The target was a putative endonuclease from Sphingomonadales.

Target sequence: MEKGGWLYMTSDRYRGGIYTGVSSHLQRRIWQHREGSGSVFVREYGFTRLVYAERYDEIEHAIRREKAVKKWRREWKIRLIEAMNPDWEDMFDRLGGAL

Starting nanobody, numbered sequentially rather than by an antibody scheme: DVQLVESGGGLVQPGGSLRLSCAASGRTLSLYNMGWFRQAPGKEREFVVAITWFGRTKDAVSLEGRFTISRDNAKNTVYLQINSLRPEDTAVYYCASSRTAVGFDEGLRDAFDYWGQGTLVTVSS

Backbone model:
Amino acid sequence: MEKGGWLYMTSDRYRGGIYTGVSSHLQRRIWQHREGSGSVFVREYGFTRLVYAERYDEIEHAIRREKAVKKWRREWKIRLIEAMNPDWEDMFDRLGGAL
Amino acid sequence: DVQLVESGGGLVQPGGSLRLSCAASGRTLSLYNMGWFRQAPGKEREFVVAITWFGRTKDAVSLEGRFTISRDNAKNTVYLQINSLRPEDTAVYYCASSRTAVGFDEGLRDAFDYWGQGTLVTVSS
């Protein structure tokens, strides 16, 4: 069982709305979002597609990253997503292989 | 905490091929972006190729596709395949890792936080 955390972003579609979050158990957290038991914001707007993720060895480092990224302009968040995932593909199924 | 160890370097003939390995200890490489850089004597360290943890690759255009990165998550290892070796490929080759996609598309050295000690590749003339 690995400690640490993830800074992640979810969306509803290609270049759609962006939700930024942090979690120590990313796969479980995204599953919660999809079931509607996660964030009220995600449930209301349907931001269930995982479009970006960064892994940190310590959850505190992921939290600092999330606080910084939440302040970014939308265009900077899009550039970050597209550097890794230009088509905004849903990354959820690939988390099982990475974990 | 992250320790990257390159291996597979040595003396090779021009036109040959070589596969370098980069093994990590202390963490799972499948959760990180990985790259290869090289440094010839008297020159600055230069970008060769990189791969995101999601599987997207980027290589240096000047190397014309002779360098291919891959990884084996089960072995926690990243590889560099070098084909059609030339004397100018003689260098110390470094493995590196990164947590973020910032600078990845540009091959920026500063985007990579952890580095191995390097392995020497010598291409005879």

All structures and binding outcomes here were predicted by computer, and none was measured.

The first mutant, Arg99Asp in the nanobody's CDR3, was a poorer predicted binder than the starting design. The arginine had rested against the target's Tyr56, and with aspartate the model could not place the nanobody with confidence. A negative charge may have been unwelcome near a stretch of the target that already carried Glu54 and Asp57. The starting design remained the parent.

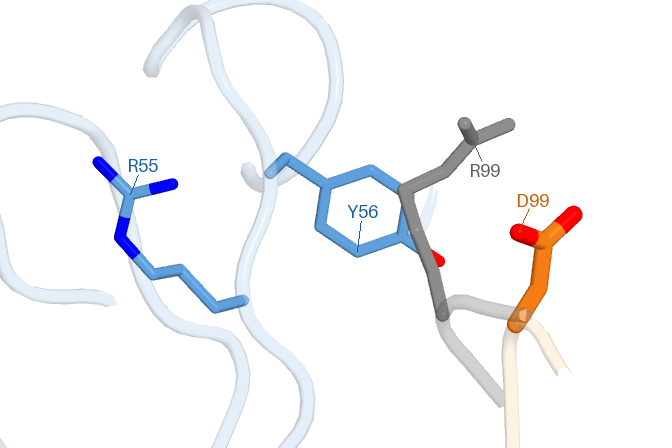
Arg99Asp beside target Arg55 and Tyr56, with the old side chain in gray, the new one in orange and target residues in blue. Throughout, dashed lines are the polar contacts of just the one model drawn; only those that persist from model to model count as bonds in the text.

Thr52Trp, in CDR2, made the nanobody more likely to bind, by the model. Threonine had made no consistent contact with the target, whereas the much larger tryptophan reached its Met84. An aromatic ring against a methionine is a favorable pairing, which probably explained the gain. Elsewhere, binder Thr100 picked up a hydrogen bond to target Tyr52, while binder Ala101 and Asp105 lost their packing against target Tyr52 and Ala83, respectively. This mutant became the parent.

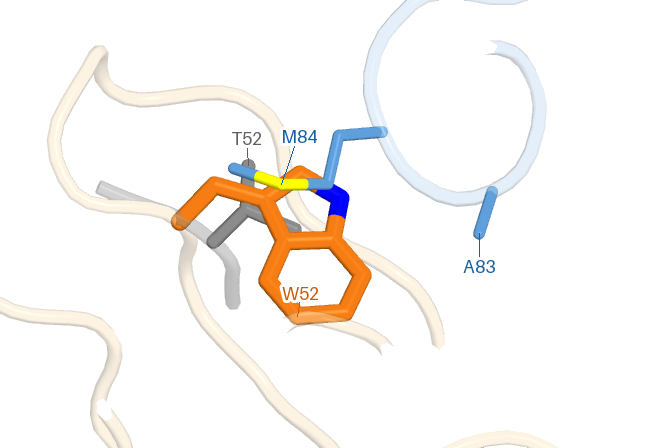
Thr52Trp with the target's Ala83 and Met84.

With Ala101Gly in CDR3, the model judged binding less likely. The alanine had sat against target Met84, and without its methyl group no reliable binding arrangement emerged. Glycine may have cost a small hydrophobic contact, loosened the loop, or both. Alanine was kept.

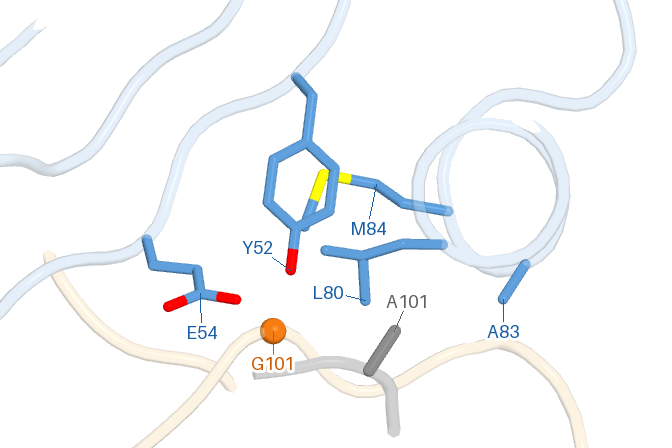
Ala101Gly among target Tyr52, Glu54, Leu80, Ala83 and Met84.

The next mutant combined Arg27Tyr in CDR1 with Phe54Lys and Arg56Asn in CDR2, and was a far poorer predicted binder. In the parent, Arg27 had formed a salt bridge with target Asp57. Binder Phe54 had lain against target Met84, Met91 and Arg94, with its backbone hydrogen bonded to Arg94, while binder Arg56 had touched target Pro86 and paired with Glu89. The mutant could not be positioned confidently and was dropped. Losing salt bridges and putting a charge beside methionines were both plausible causes, but this mutant could not separate them.

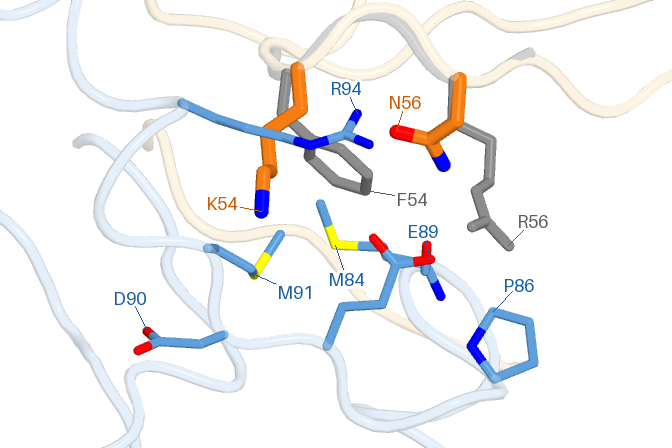
Phe54Lys and Arg56Asn laid onto the parent's pose, near target Met84, Pro86, Glu89, Met91 and Arg94.

Thr100Ile, in CDR3, left the nanobody less likely to bind in the model. Threonine had hydrogen bonded to the target's Tyr52, Glu54 and Arg65 and had packed against Glu54. Isoleucine only grazed target Tyr56, although binder Ala101 regained its packing against target Tyr52. A purely hydrophobic side chain seemed ill suited to this polar, charged patch, and the parent stayed as it was.

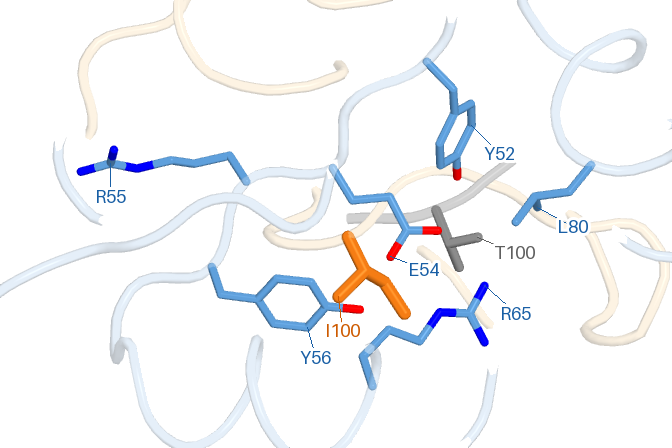
Thr100Ile with target Tyr52, Glu54, Tyr56 and Arg65.

One residue along, Ala101Ile gave a poorer predicted binder and was set aside. Isoleucine met target Met84 just as alanine had, but the neighboring binder Thr100 lost its hydrogen bond to target Tyr52. The extra bulk may have nudged the loop out of place. Together with the glycine result, this suggested that a methyl group was about the size the site could use.

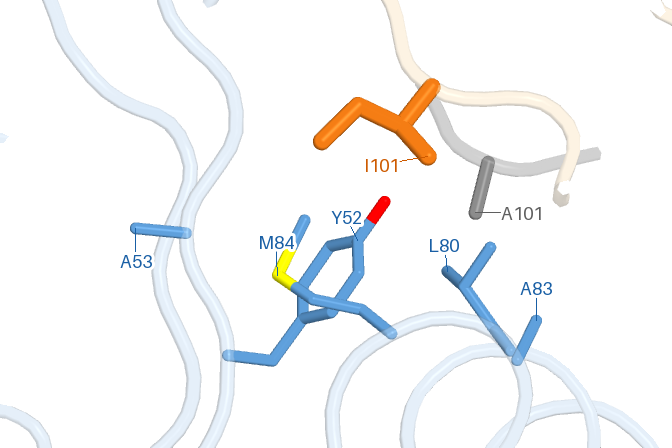
Ala101Ile among target Tyr52, Ala53, Leu80, Ala83 and Met84.

Arg99Ser, in CDR3, produced a better predicted binder. Serine kept the contact that arginine had made with target Tyr56 and added a hydrogen bond to the backbone of target Arg55. Since aspartate had fared worse here, shortening the side chain was apparently not enough. A small, neutral hydroxyl probably suited the target's strand because it could bond to the backbone without adding charge. Ser99 joined Trp52 in the parent.

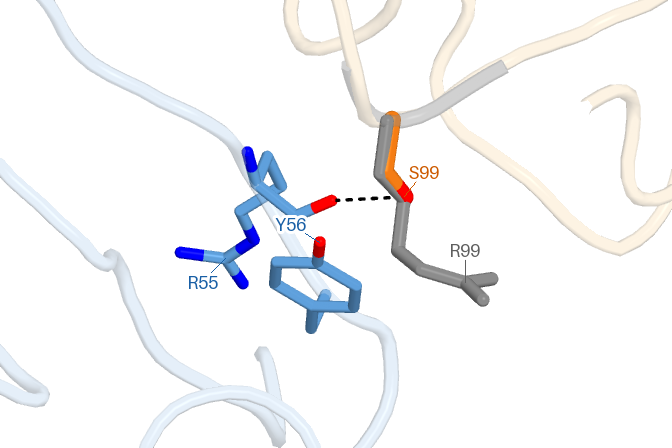
Arg99Ser next to the target's Arg55 and Tyr56.

In CDR1, Tyr32Ser made binding much less likely, according to the model. The tyrosine had leaned on target Arg55 and hydrogen bonded to target Asp57, while serine held no lasting contact. Both residues carry a hydroxyl, so the ring probably mattered, as a packing surface and as a spacer that brought the hydroxyl within reach. Tyrosine stayed.

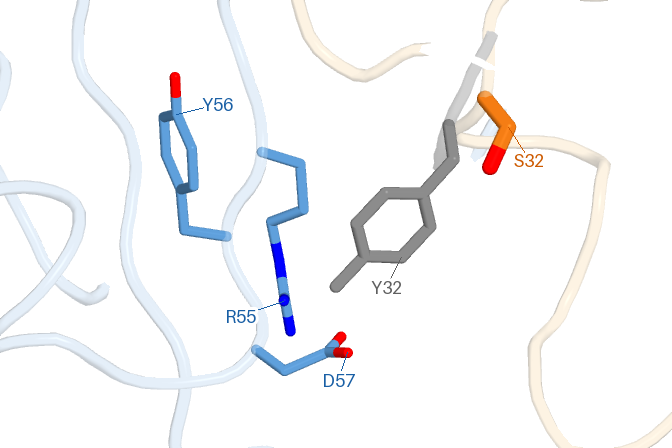
Tyr32Ser alongside target Arg55, Tyr56 and Asp57.

Phe54Val in CDR2 arrived together with Thr100Asn and Val102Ala in CDR3, and the model rated the mutant more likely to bind. Valine kept phenylalanine's packing against target Met84, Met91 and Arg94, though not its backbone hydrogen bond to Arg94. Asn100 traded threonine's hydrogen bonds to target Glu54 and Arg65 for glancing contact with that patch, and binder position 102 only brushed target Leu80 before and after.

Nearby, binder Trp53 gained packing against target Arg94, and binder Arg56 exchanged its salt bridge with target Glu89 for a hydrogen bond to the backbone of target Ala83. CDR2 may have settled differently around the smaller valine, but the contacts did not clearly explain the gain, and no single substitution could be credited. All three were carried forward.

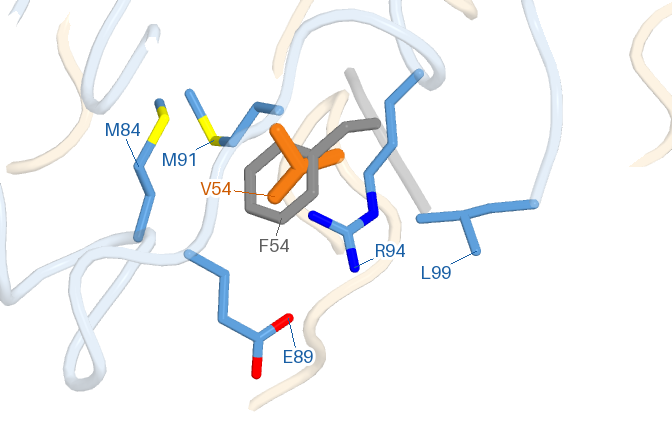
Phe54Val with target Met84, Glu89, Met91, Arg94 and Leu99.

A mutant carrying Thr28Ser in CDR1 plus Ser98Gly and Ala102Asn in CDR3 was a better predicted binder and became the parent. Binder positions 28 and 98 had no persistent target contact in either form, and Asn102 skimmed target Leu80 as alanine had. The differences appeared elsewhere. Binder Tyr32 gained packing against target Tyr56, and binder Asn100 against target Glu54. Binder Trp52 formed a hydrogen bond to the backbone of target Ala83, while binder Arg56 lost its own. The benefit was probably indirect, through loop shape, and could not be assigned to any one substitution.

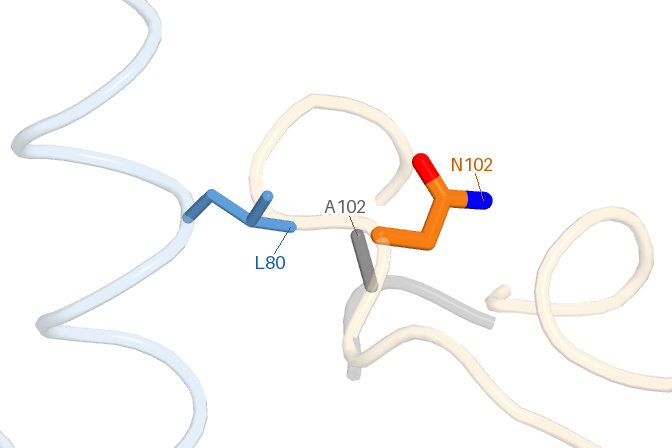
Ala102Asn and the target's Leu80.

Trp52Thr, Ser99Arg and Asn100Thr restored three starting residues across CDR2 and CDR3, and the result was a much poorer predicted binder. In the parent, Trp52 had engaged target Ala83 and Met84, Ser99 had met target Tyr56 and the backbone of Arg55, and Asn100 had rested against target Glu54 and Arg65. The model found no convincing complex for the mutant, which was discarded. That agreed with the earlier single substitutions at binder positions 52 and 99, but left the role of position 100 unresolved.

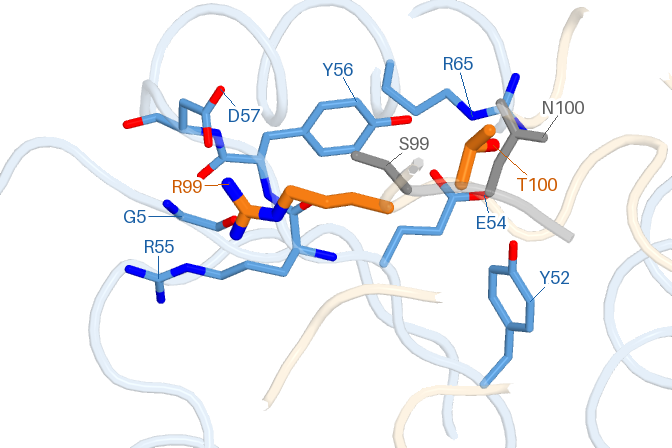
Ser99Arg and Asn100Thr laid onto the parent's pose, with target Glu54, Arg55, Tyr56 and Arg65.

By the model, the CDR1 mutant Tyr32Glu was far less likely to bind. The parent's tyrosine had packed against target Arg55 and Tyr56 and hydrogen bonded to both the side chain and the backbone of Asp57. With glutamate, the nanobody's placement became uncertain. The substitution removed the ring, as serine had, and may also have set a negative charge against the target's aspartate. It was not kept.

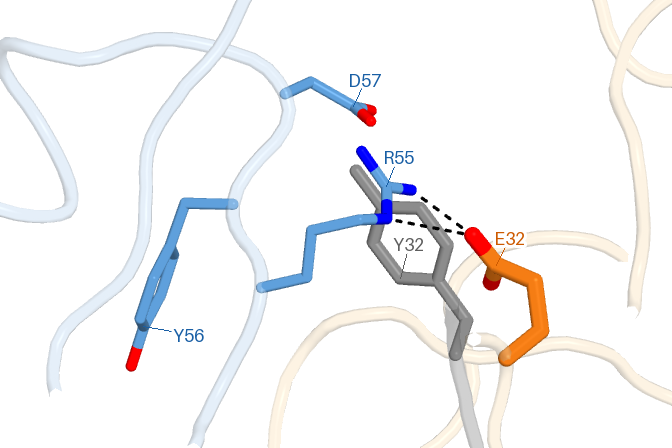
Tyr32Glu beside target Arg55, Tyr56 and Asp57.

Trp52Ser, in CDR2, yielded a far poorer predicted binder. Tryptophan had covered target Met84 and hydrogen bonded to the backbone of target Ala83, and the serine mutant had no dependable pose. Like the original threonine, serine was probably too short to bridge the gap, so the parent kept its tryptophan.

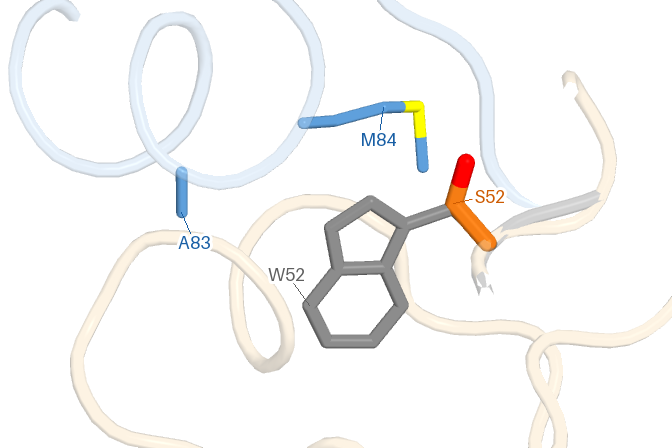
Trp52Ser laid onto the parent's pose, by target Ala83 and Met84.

Combining Trp52Thr and Val54Phe in CDR2 with Asp110Gly in CDR3 made binding much less likely in the model. Besides Trp52's contacts with target Ala83 and Met84, the parent had Val54 against target Met91, with a backbone hydrogen bond to target Arg94. Binder Asp110 had made no regular contact. The mutant gave no trustworthy complex and was rejected. Loss of the tryptophan was the likeliest cause, given the other results at that position, though the other substitutions may have contributed.

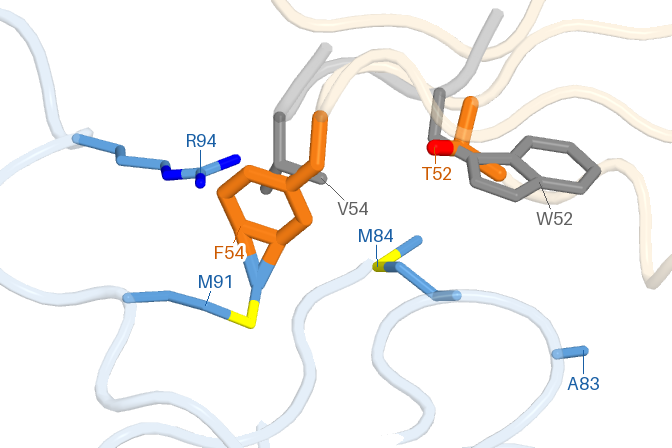
Val54Phe and Trp52Thr with target Ala83, Met84, Met91 and Arg94.

On its own, Arg27Tyr in CDR1 gave a much poorer predicted binder and was not adopted. Arginine had formed a salt bridge with target Asp57, and with tyrosine the model could not settle on a pose. A neutral ring presumably could not replace the charge pairing. This substitution may also have accounted for much of the loss in the earlier triple mutant that contained it.

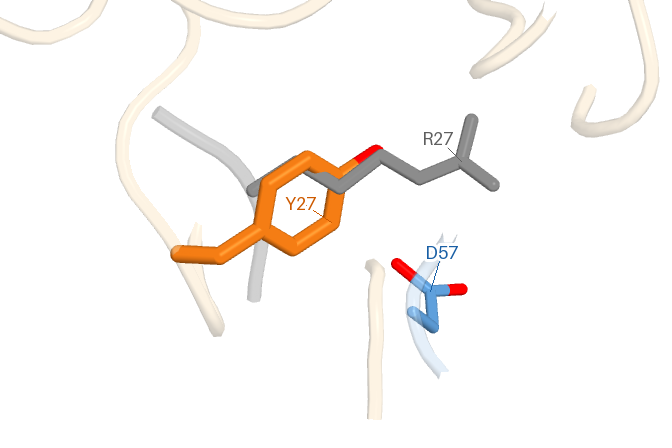
Arg27Tyr laid onto the parent's pose, near target Asp57.

Arg56Gln in CDR2, together with Ser99Ile and Asn100Val in CDR3, left the nanobody far less likely to bind, by the model. Binder Arg56 had lain against target Met84 and Pro86. Ser99 had bonded to the backbone of target Arg55 and touched Tyr56, and Asn100 had met target Glu54 and Arg65. No clear binding mode was predicted, and the parent was retained. Hydrophobic side chains facing polar groups may have hurt, as Thr100Ile had suggested, but the three effects could not be disentangled.

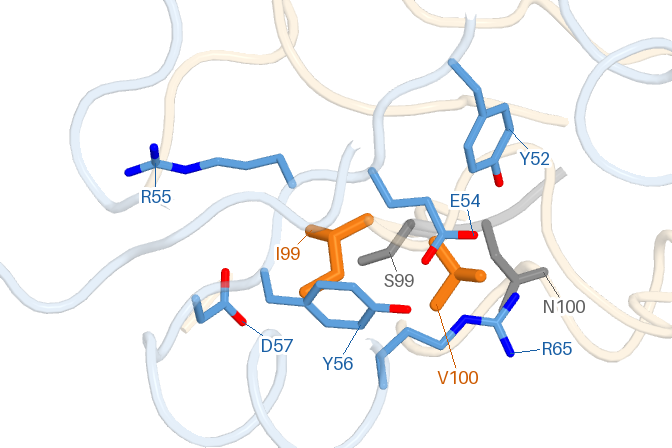
Ser99Ile and Asn100Val laid onto the parent's pose, with target Tyr52, Glu54, Arg55, Tyr56 and Arg65.

The best design overall differed from the start by Thr28Ser, Thr52Trp, Phe54Val, Ser98Gly, Arg99Ser, Thr100Asn and Val102Asn. It was a far better predicted binder than the starting nanobody, and its interface was modelled with confidence.

Its sequence: DVQLVESGGGLVQPGGSLRLSCAASGRSLSLYNMGWFRQAPGKEREFVVAIWWVGRTKDAVSLEGRFTISRDNAKNTVYLQINSLRPEDTAVYYCASGSNANGFDEGLRDAFDYWGQGTLVTVSS

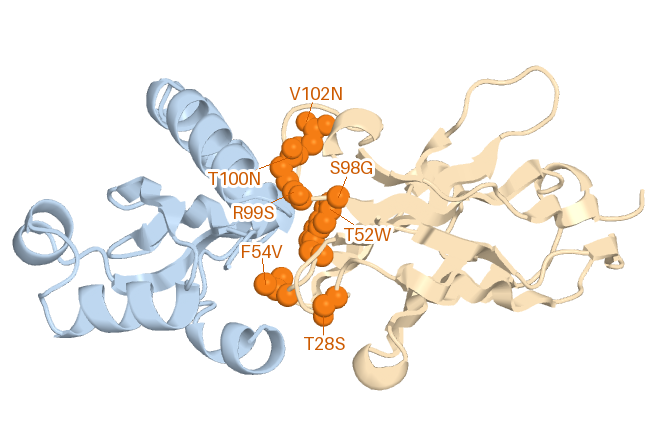
The whole final complex, with the target in pale blue, the binder in pale orange and the side chains that differ from the start as orange spheres.

The predictions favored a binder that covered the target's hydrophobic surface around Met84 and Met91 with CDR2. Tryptophan at binder position 52 did better than small polar residues. Binder Trp53, never varied, lay across target Trp6, Ala53, Met84, Met91, Arg94 and Leu95. Beside it, the binder's hydrophobic Val54 and long Arg56 extended the packing, although those positions were changed only in combinations. In CDR1, the predictions favored a positive arginine at 27 and an aromatic, hydrogen bonding tyrosine at 32, both engaging target Asp57.

In CDR3, they favored small or polar side chains: serine at 99 for the backbone of target Arg55, threonine or asparagine at 100 for target Glu54 and Arg65, and alanine at 101 for target Met84. Binder Leu31, against target Trp6 and Arg55, and binder Phe104, against target Trp72, Trp76 and Arg79, completed the modelled interface but were never tested. The changes to avoid, by these predictions, were losing the binder's Arg27, Tyr32 or Trp52, placing an acid at 99 or a hydrophobic side chain at 100, and making Ala101 either smaller or bulkier.